# Shaping a nanobody against a HicA family toxin

The target, a HicA family toxin from a type II toxin-antitoxin system of Enterobacteriaceae, poses a problem of mixed chemistry. This small protein interleaves acidic and basic side chains with aromatic and aliphatic ones. A binder must shield nonpolar surface from water without burying charges that have no partner.

Target sequence: MALNTLIQTQHLCCILNLLCYYNSIINEQEDSVKYSEFLRWLKSQGVTIENARGGGSHRKATINGRMSIFPFHGSKEIPEGTRKSIIKDLGL

The binder is a nanobody (VHH) of 122 residues, numbered sequentially along its chain.

Starting binder: QVQLQESGGGLVQAGGSLRLSCAKSGRGYTVIRMGWFRQAPGKEREFVAAIDLFTGKTNYADSVKGRFTILRDKGMNTAYLQMNSLEPEDTAVYYCAALAMSEDDDSPTVFWGQGTQVTVSS

Co-folded model of the target and the binder:
């Protein structure tokens, strides 16, 4: 059941792979997730956000004994790699 | 306010496929998850599928697992529901839903679309 669905999705994604690839290139060029939006998403997941020790722009995010510290740049775009790294650190 | 625009509903034969789309617009909220619910005549609205816009993680109702796939675009503005191997029991009004957090006070809110009819004939 699940395998047949994955195979069917892969066949559609082969024809749509050119469309998905084209759309992915366009979407990556238009990736505009802001630090503030990401922080809000983190809060929605139950992550605790604190200012990092010593002040400044850094935030300390914690959940389930896991932690990530990262600079917070407000309404600026957060790079996708940075966002994914923080998610991985927190086990989300 | 977040506004949700659904499209892609219609009439299809059993065993067929449809793809629903839901585009979000508006300001003041960060949308966290998008999903689909459905309501058949005389029944309560039921969960179908949802996707987290930041991780891509998905959840499905047992009744649609293996047949339906929820997808999102990289711009985080549109969710899609690919419905394969449709059965007459899938006939319902399908509603897009968005779980969003207020940018003013981080309070959660759910927004709903107007619904789109899906009819699966024998």
């Amino acid at each position: 059941m699940a395998l047949n669905t994955l195979i069917q999705t892969q066949h559609l994604c082969c024809i749509l792979n050119l469309l998905c690839y084209y759309n992915s290139i366009i979407n990556e060029q238009e990736d505009s997730v802001k630090y503030s939006e990401f922080l809000r998403w983190l809060k929605s997941q139950g992550v605790t956000i604190e200012n990092a020790r010593g002040g400044g722009s850094h935030r300390k995010a914690t959940i389930n004994g896991r932690m990530s510290i990262f600079p917070f740049h407000g309404s600026k775009e957060i790079p996708e790699g940075t966002r994914k790294s923080i998610i991985k650190d927190l086990g989300l | 306010q977040v506004q949700l625009q659904e499209s892609g509903g219609g009439l299809v034969q059993a065993g067929g496929s449809l793809r629903l789309s839901c585009a979000k617009s508006g300001r003041g909220y960060t949308v966290i998850r998008m999903g689909w619910f459905r309501q058949a005549p005389g029944k309560e609205r039921e969960f179908v599928a949802a996707i987290d816009l930041f991780t891509g993680k998905t959840n499905y109702a047992d009744s649609v697992k293996g047949r339906f796939t929820i997808l999102r675009d990289k711009g985080m503005n549109t969710a899609y529901l690919q419905m394969n191997s449709l059965e007459p029991e899938d006939t319902a009004v399908y509603y897009c839903a968005a779980l969003a957090m207020s940018e003013d006070d981080d309070s959660p809110t759910v927004f709903w679309g107007q619904g789109t009819q899906v009819t699966v004939s024998s």

All structures and binding effects here are computed, and none has been tested by experiment. Each round edits the best design so far, called the parent sequence. The starting binder has no reliably modelled position on the target.

## Round 1: Asp106Lys

Predicted affinity following Asp106Lys, with the parent sequence as reference, decreases. The edit reverses a charge in the binder's CDR3. Neither version docks convincingly, so no contact explains the loss, and Asp106 stays.

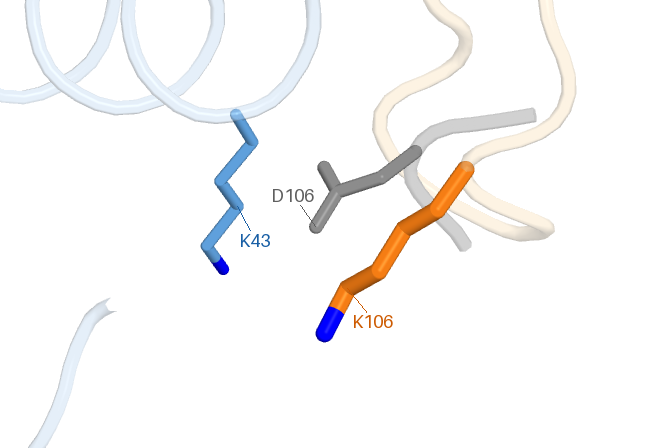
Asp106Lys near target Lys43, with the old binder overlaid on the new pose and, as in all close-ups, the old side chain gray, the new orange and target residues blue. Dashes in these pictures mark polar contacts in a single prediction; some don't hold up in repeat predictions, and the text doesn't count them.

## Round 2: Thr30Ser and Ile32Glu

Within the binder, Thr30Ser and Ile32Glu together decrease predicted affinity. CDR1 loses a methyl group at one position and trades hydrocarbon for charge at the other. Docking remains uncertain and the effects cannot be separated. Both edits are dropped.

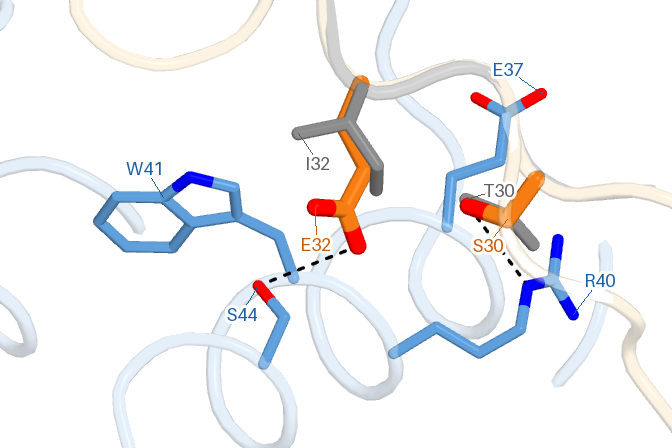
Thr30Ser and Ile32Glu with target Glu37, Arg40, Trp41 and Ser44.

## Round 3: Ile32Pro

In terms of predicted binding, Ile32Pro is a step backward from the parent sequence. Proline restricts the CDR1 backbone and removes an amide hydrogen, but without a credible pose the cause stays open. Ile32 remains.

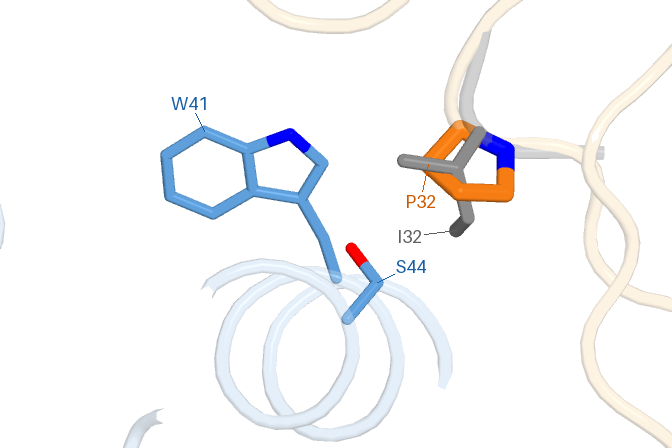
Ile32Pro with target Trp41 and Ser44.

## Round 4: Ser102Arg and Asp106Val

Modelled affinity falls following Ser102Arg and Asp106Val. Both make CDR3 more positive, one by adding a base and the other by removing an acid. There is still no dependable interface to interpret, and neither is kept.

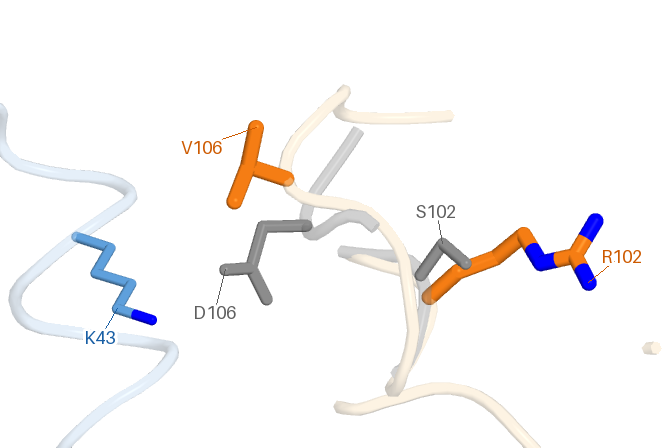
Ser102Arg and Asp106Val with target Lys43.

## Round 5: Phe54Ser

The Phe54Ser change lowers the binder's predicted affinity. CDR2 gives up an aromatic ring for a small hydroxyl side chain. Less nonpolar surface is available to bury, a plausible cost, although neither version has a trustworthy pose. Phe54 stays.

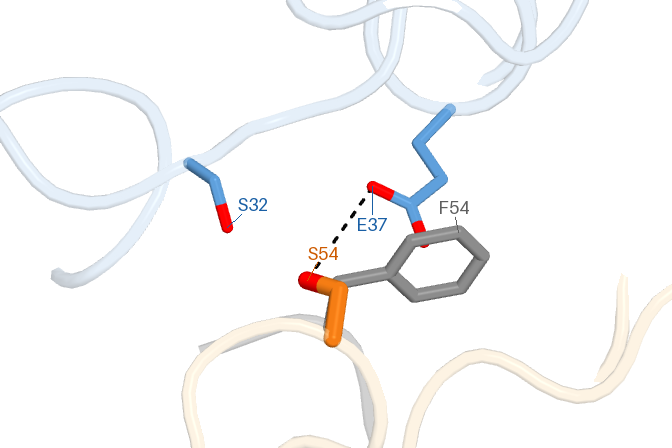
Phe54Ser with target Ser32 and Glu37.

## Round 6: Met101Gln

For predicted binding, Met101Gln is a setback. Glutamine has roughly methionine's reach in CDR3, but its amide is costlier to remove from water. That may matter, though the placement is too uncertain to tell. The starting binder remains the parent sequence.

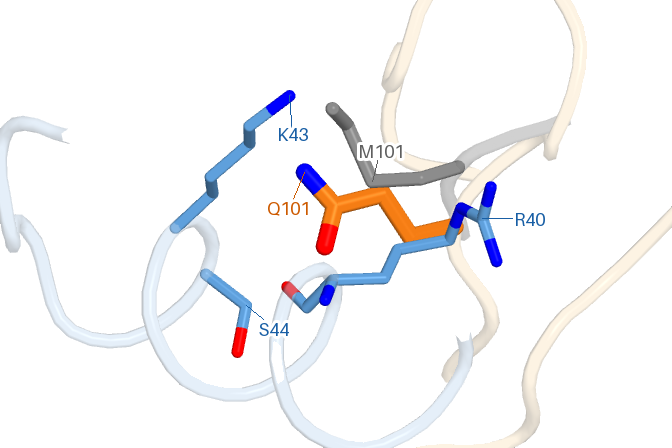
Met101Gln with target Arg40, Lys43 and Ser44.

## Round 7: Ile32Leu and Pro108Ile

Predicted affinity increases following Ile32Leu and Pro108Ile. A credible pose now appears, with Leu32 of CDR1 resting against Trp41 and Ser44 on a target helix. Ile108 in CDR3 makes no consistent contact.

Leucine branches farther from the backbone than isoleucine and may fit the tryptophan ring better. Removing proline could also let CDR3 rearrange, so the gain belongs to the pair. Both enter the parent sequence.

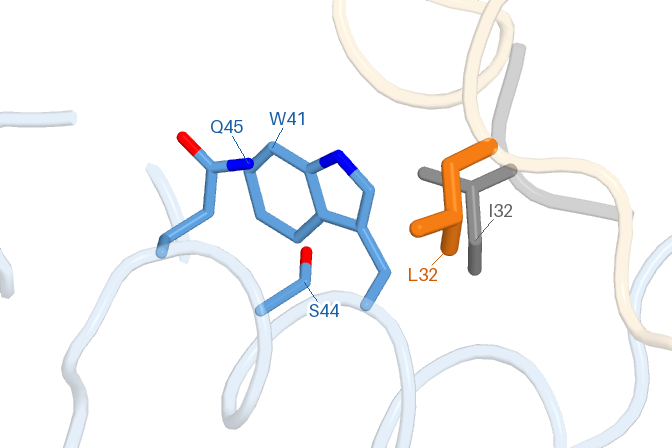
Ile32Leu with target Trp41, Ser44 and Gln45.

## Round 8: Ala100Gly

Within the binder, Ala100Gly decreases predicted affinity. Ala100 in CDR3 has no lasting contact with the target, yet without its methyl group the pose becomes unreliable. Glycine's flexibility may unsettle the loop. Alanine is retained.

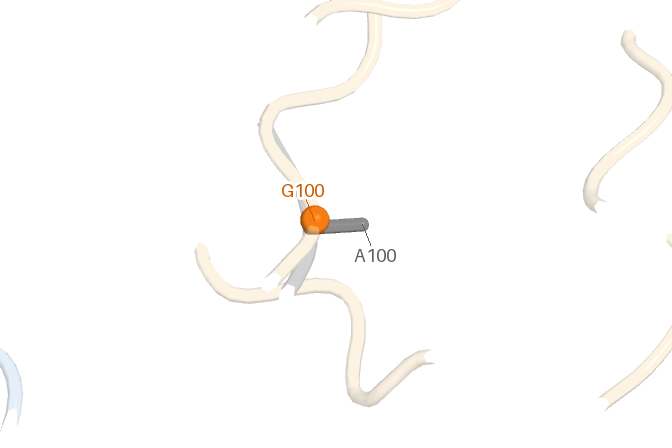
Ala100Gly overlaid on the earlier pose, with no target residue near enough to draw.

## Round 9: Val110Thr

In terms of predicted binding, Val110Thr improves on the parent sequence. This CDR3 edit preserves the branched shape while replacing a methyl with a hydroxyl. The pose shifts, but neither residue steadily touches the target, so direct contacts do not explain the gain. Thr110 is carried forward.

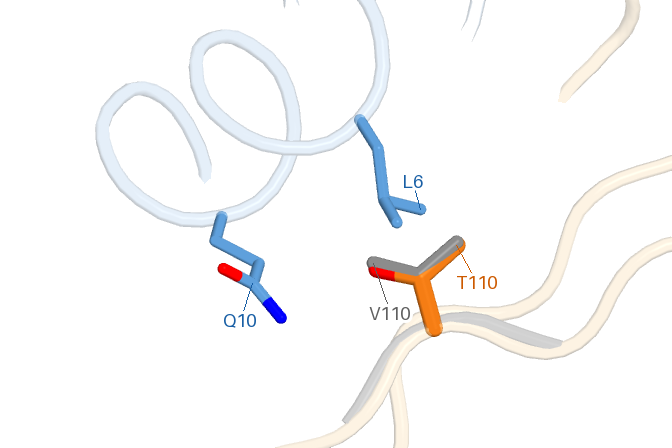
Val110Thr with target Leu6 and Gln10, the old binder overlaid on the new pose.

## Round 10: Lys57Ser

Predicted affinity is roughly maintained following Lys57Ser. Lys57 in CDR2 only grazes target Leu92, and the shorter serine loses that touch as the pose shifts. The contact appears to contribute little. With no clear gain, Lys57 stays.

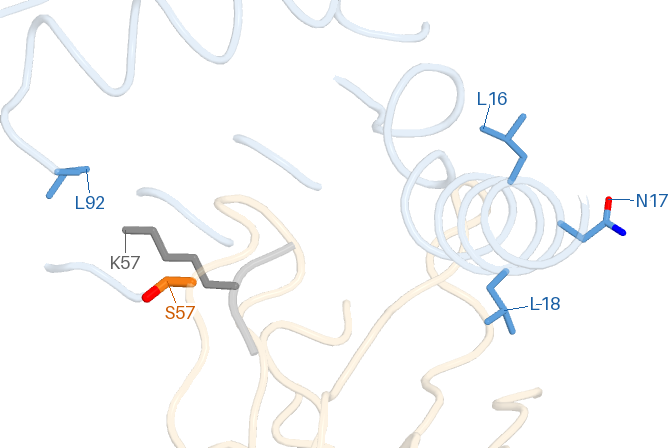
Lys57Ser with target Leu16, Asn17, Leu18 and Leu92.

## Round 11: Ser107Thr

The Ser107Thr change barely alters predicted affinity. The pose moves somewhat, but neither hydroxyl side chain engages the target from this CDR3 position, so the extra methyl has no evident partner. Ser107 stays.

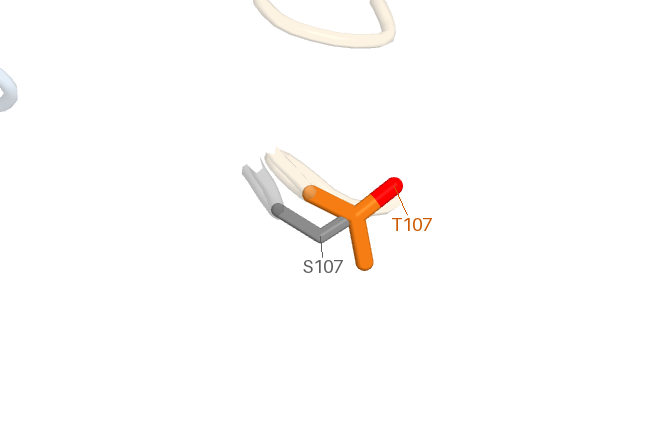
Ser107Thr, with no target residue close enough to show.

## Round 12: Thr58Ala

For predicted binding, Thr58Ala is neither a clear gain nor a clear loss. Neither residue at this CDR2 position holds a target contact. The binder adopts a different pose, a reminder that similar outcomes need not mean similar geometry. Thr58 is kept.

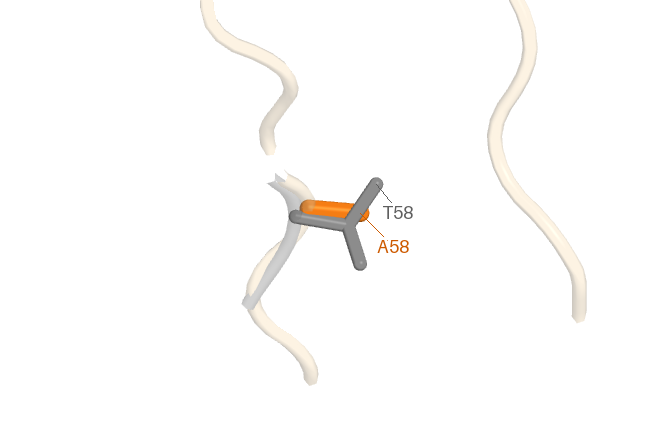
Thr58Ala, with the old binder overlaid on the new pose and no target residue in range.

## Round 13: Arg33Lys

Modelled affinity holds about level following Arg33Lys. The edit preserves a positive charge in CDR1, and although the pose shifts, neither side chain steadily meets the target. The parent sequence keeps Arg33.

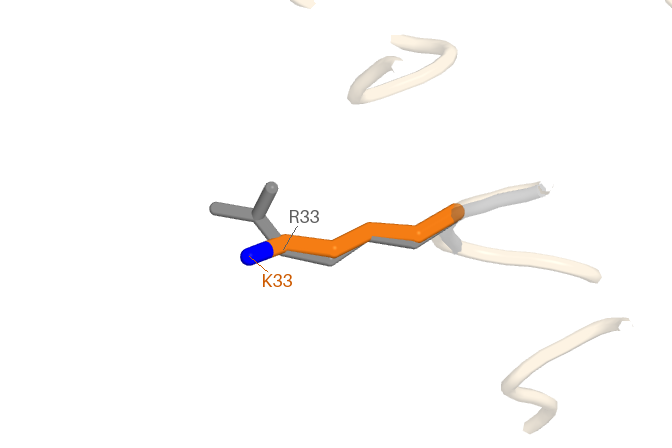
Arg33Lys, with the old binder overlaid on the new pose and no target residue nearby.

## Round 14: Glu103Pro

Within the binder, Glu103Pro sharply decreases predicted affinity. Glu103 in CDR3 lies against target Arg40, an acid beside a base, whereas the proline variant has no reliable pose. Proline removes the charge and constrains the backbone, and either could contribute. Glu103 stays.

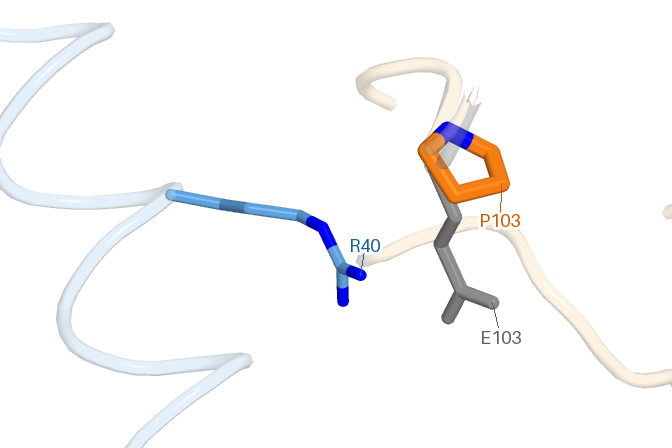
Glu103Pro with target Arg40.

## Round 15: Asn59Tyr

In terms of predicted binding, Asn59Tyr is a step backward. The larger ring, like the asparagine, finds no stable target contact from CDR2. The pose shifts and binder Lys74 gains packing on target Ile26, so the contacts leave the loss unexplained. The edit is discarded.

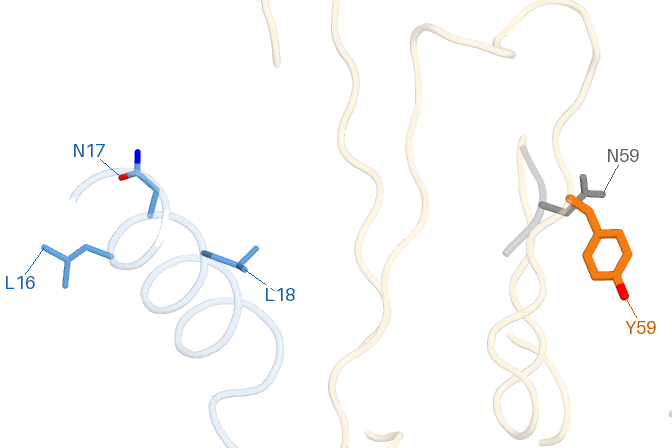
Asn59Tyr with target Leu16, Asn17 and Leu18.

## Round 16: Leu32Ile and Glu103Thr

Predicted affinity decreases following Leu32Ile and Glu103Thr. In a shifted pose, binder Ile32 still meets target Trp41 and Ser44, and binder Thr103 still meets target Arg40. The same neighbours can conceal a poorer fit or a lost charge attraction, and this pair cannot distinguish the two. Because isoleucine now supports a pose, leucine is evidently not essential for docking. Neither edit is kept.

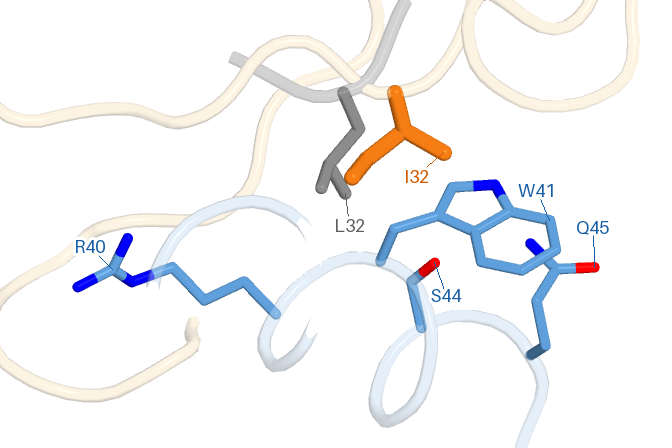
Leu32Ile with target Arg40, Trp41, Ser44 and Gln45.

## Round 17: Leu32Gln and Arg33Phe

Together, Leu32Gln and Arg33Phe greatly decrease predicted affinity. Leu32 packs against target Trp41 and Ser44, Arg33 has no regular partner, and the variant no longer docks convincingly. A polar amide may suit the tryptophan poorly, but the neighbouring phenylalanine could also disturb CDR1. Both are rejected.

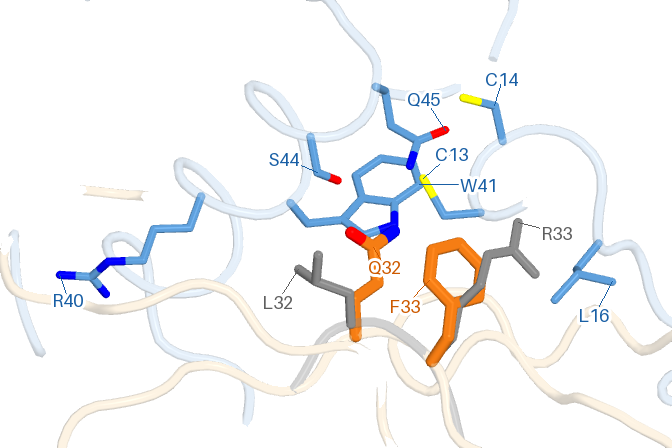
Leu32Gln and Arg33Phe overlaid on the earlier pose, with target Cys13, Cys14, Leu16, Arg40, Trp41, Ser44 and Gln45.

## Round 18: Gly56Arg

In terms of predicted binding, Gly56Arg is an improvement over the parent sequence. Gly56 in CDR2 makes no steady contact, while arginine reaches out to form salt bridges with target Asp31 and Glu80. It also comes near the like charges of target Arg83 and Lys84, and binder Met76 loses its packing on target Val33 as the pose shifts. The salt bridges apparently outweigh these costs, and Arg56 is kept.

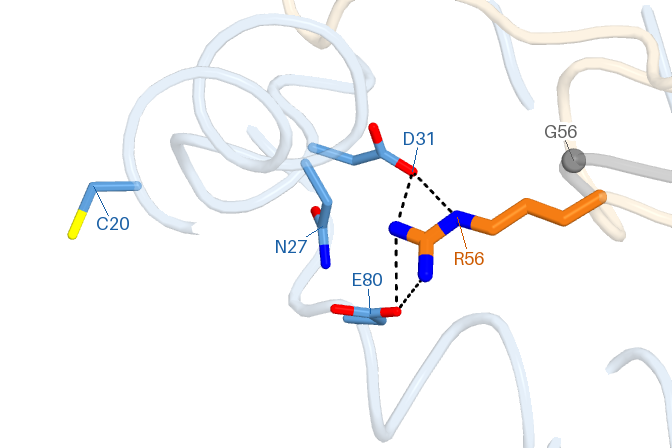
Gly56Arg with target Cys20, Asn27, Asp31 and Glu80.

## The resulting design

The best design carries Ile32Leu, Gly56Arg, Pro108Ile and Val110Thr. It is predicted to bind far better than the start, with moderate confidence in the modelled interface.

Final binder: QVQLQESGGGLVQAGGSLRLSCAKSGRGYTVLRMGWFRQAPGKEREFVAAIDLFTRKTNYADSVKGRFTILRDKGMNTAYLQMNSLEPEDTAVYYCAALAMSEDDDSITTFWGQGTQVTVSS

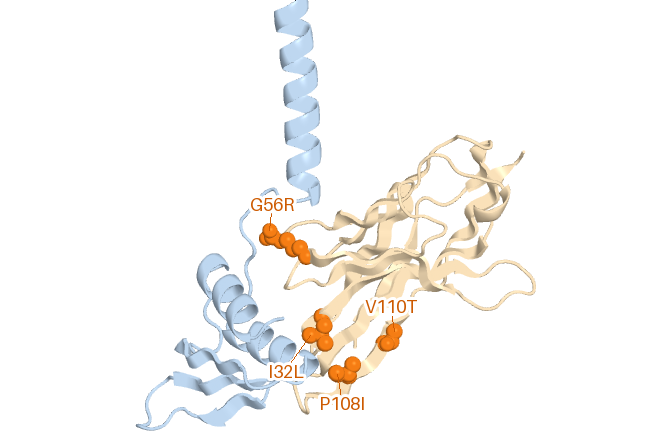
The whole final complex, with the target pale blue, the binder pale orange and side chains that differ from the start as orange spheres.

## What this target wants from a binder

The predictions favor nonpolar packing around target Trp41. Binder Leu32, Phe54 and Thr55 all rest against it, and Asp52 adds a hydrogen bond. The ring of Phe54 also covers target Val33, Glu37 and Phe38, while a backbone hydrogen bond links this residue to target Arg83. Binder Met101 lies along target Arg40, Lys43 and Ser44. In hindsight, these contacts may explain why polar replacements at binder positions 54 and 101 fare worse.

Around that core, the models favor complementary charges. Binder Glu103 and Asp106 form salt bridges with target Arg40 and Lys43, respectively, and binder Thr30 hydrogen bonds to Arg40. The acidic side suits arginine, with binder Arg56 reaching target Asp31 and Glu80, and framework Arg72 also pairing with Asp31. Framework Leu71, Lys74 and Tyr80 extend the packing, although no round tests these framework positions.

The predictions argue against removing the acids at binder positions 103 and 106, placing proline at 32 or 103, or putting glycine at 100. Polar residues at 32 also look unfavorable, though they appear only in paired edits. Positions without steady target contacts still deserve care, since changes at 59, 100 and 110 all alter predicted binding.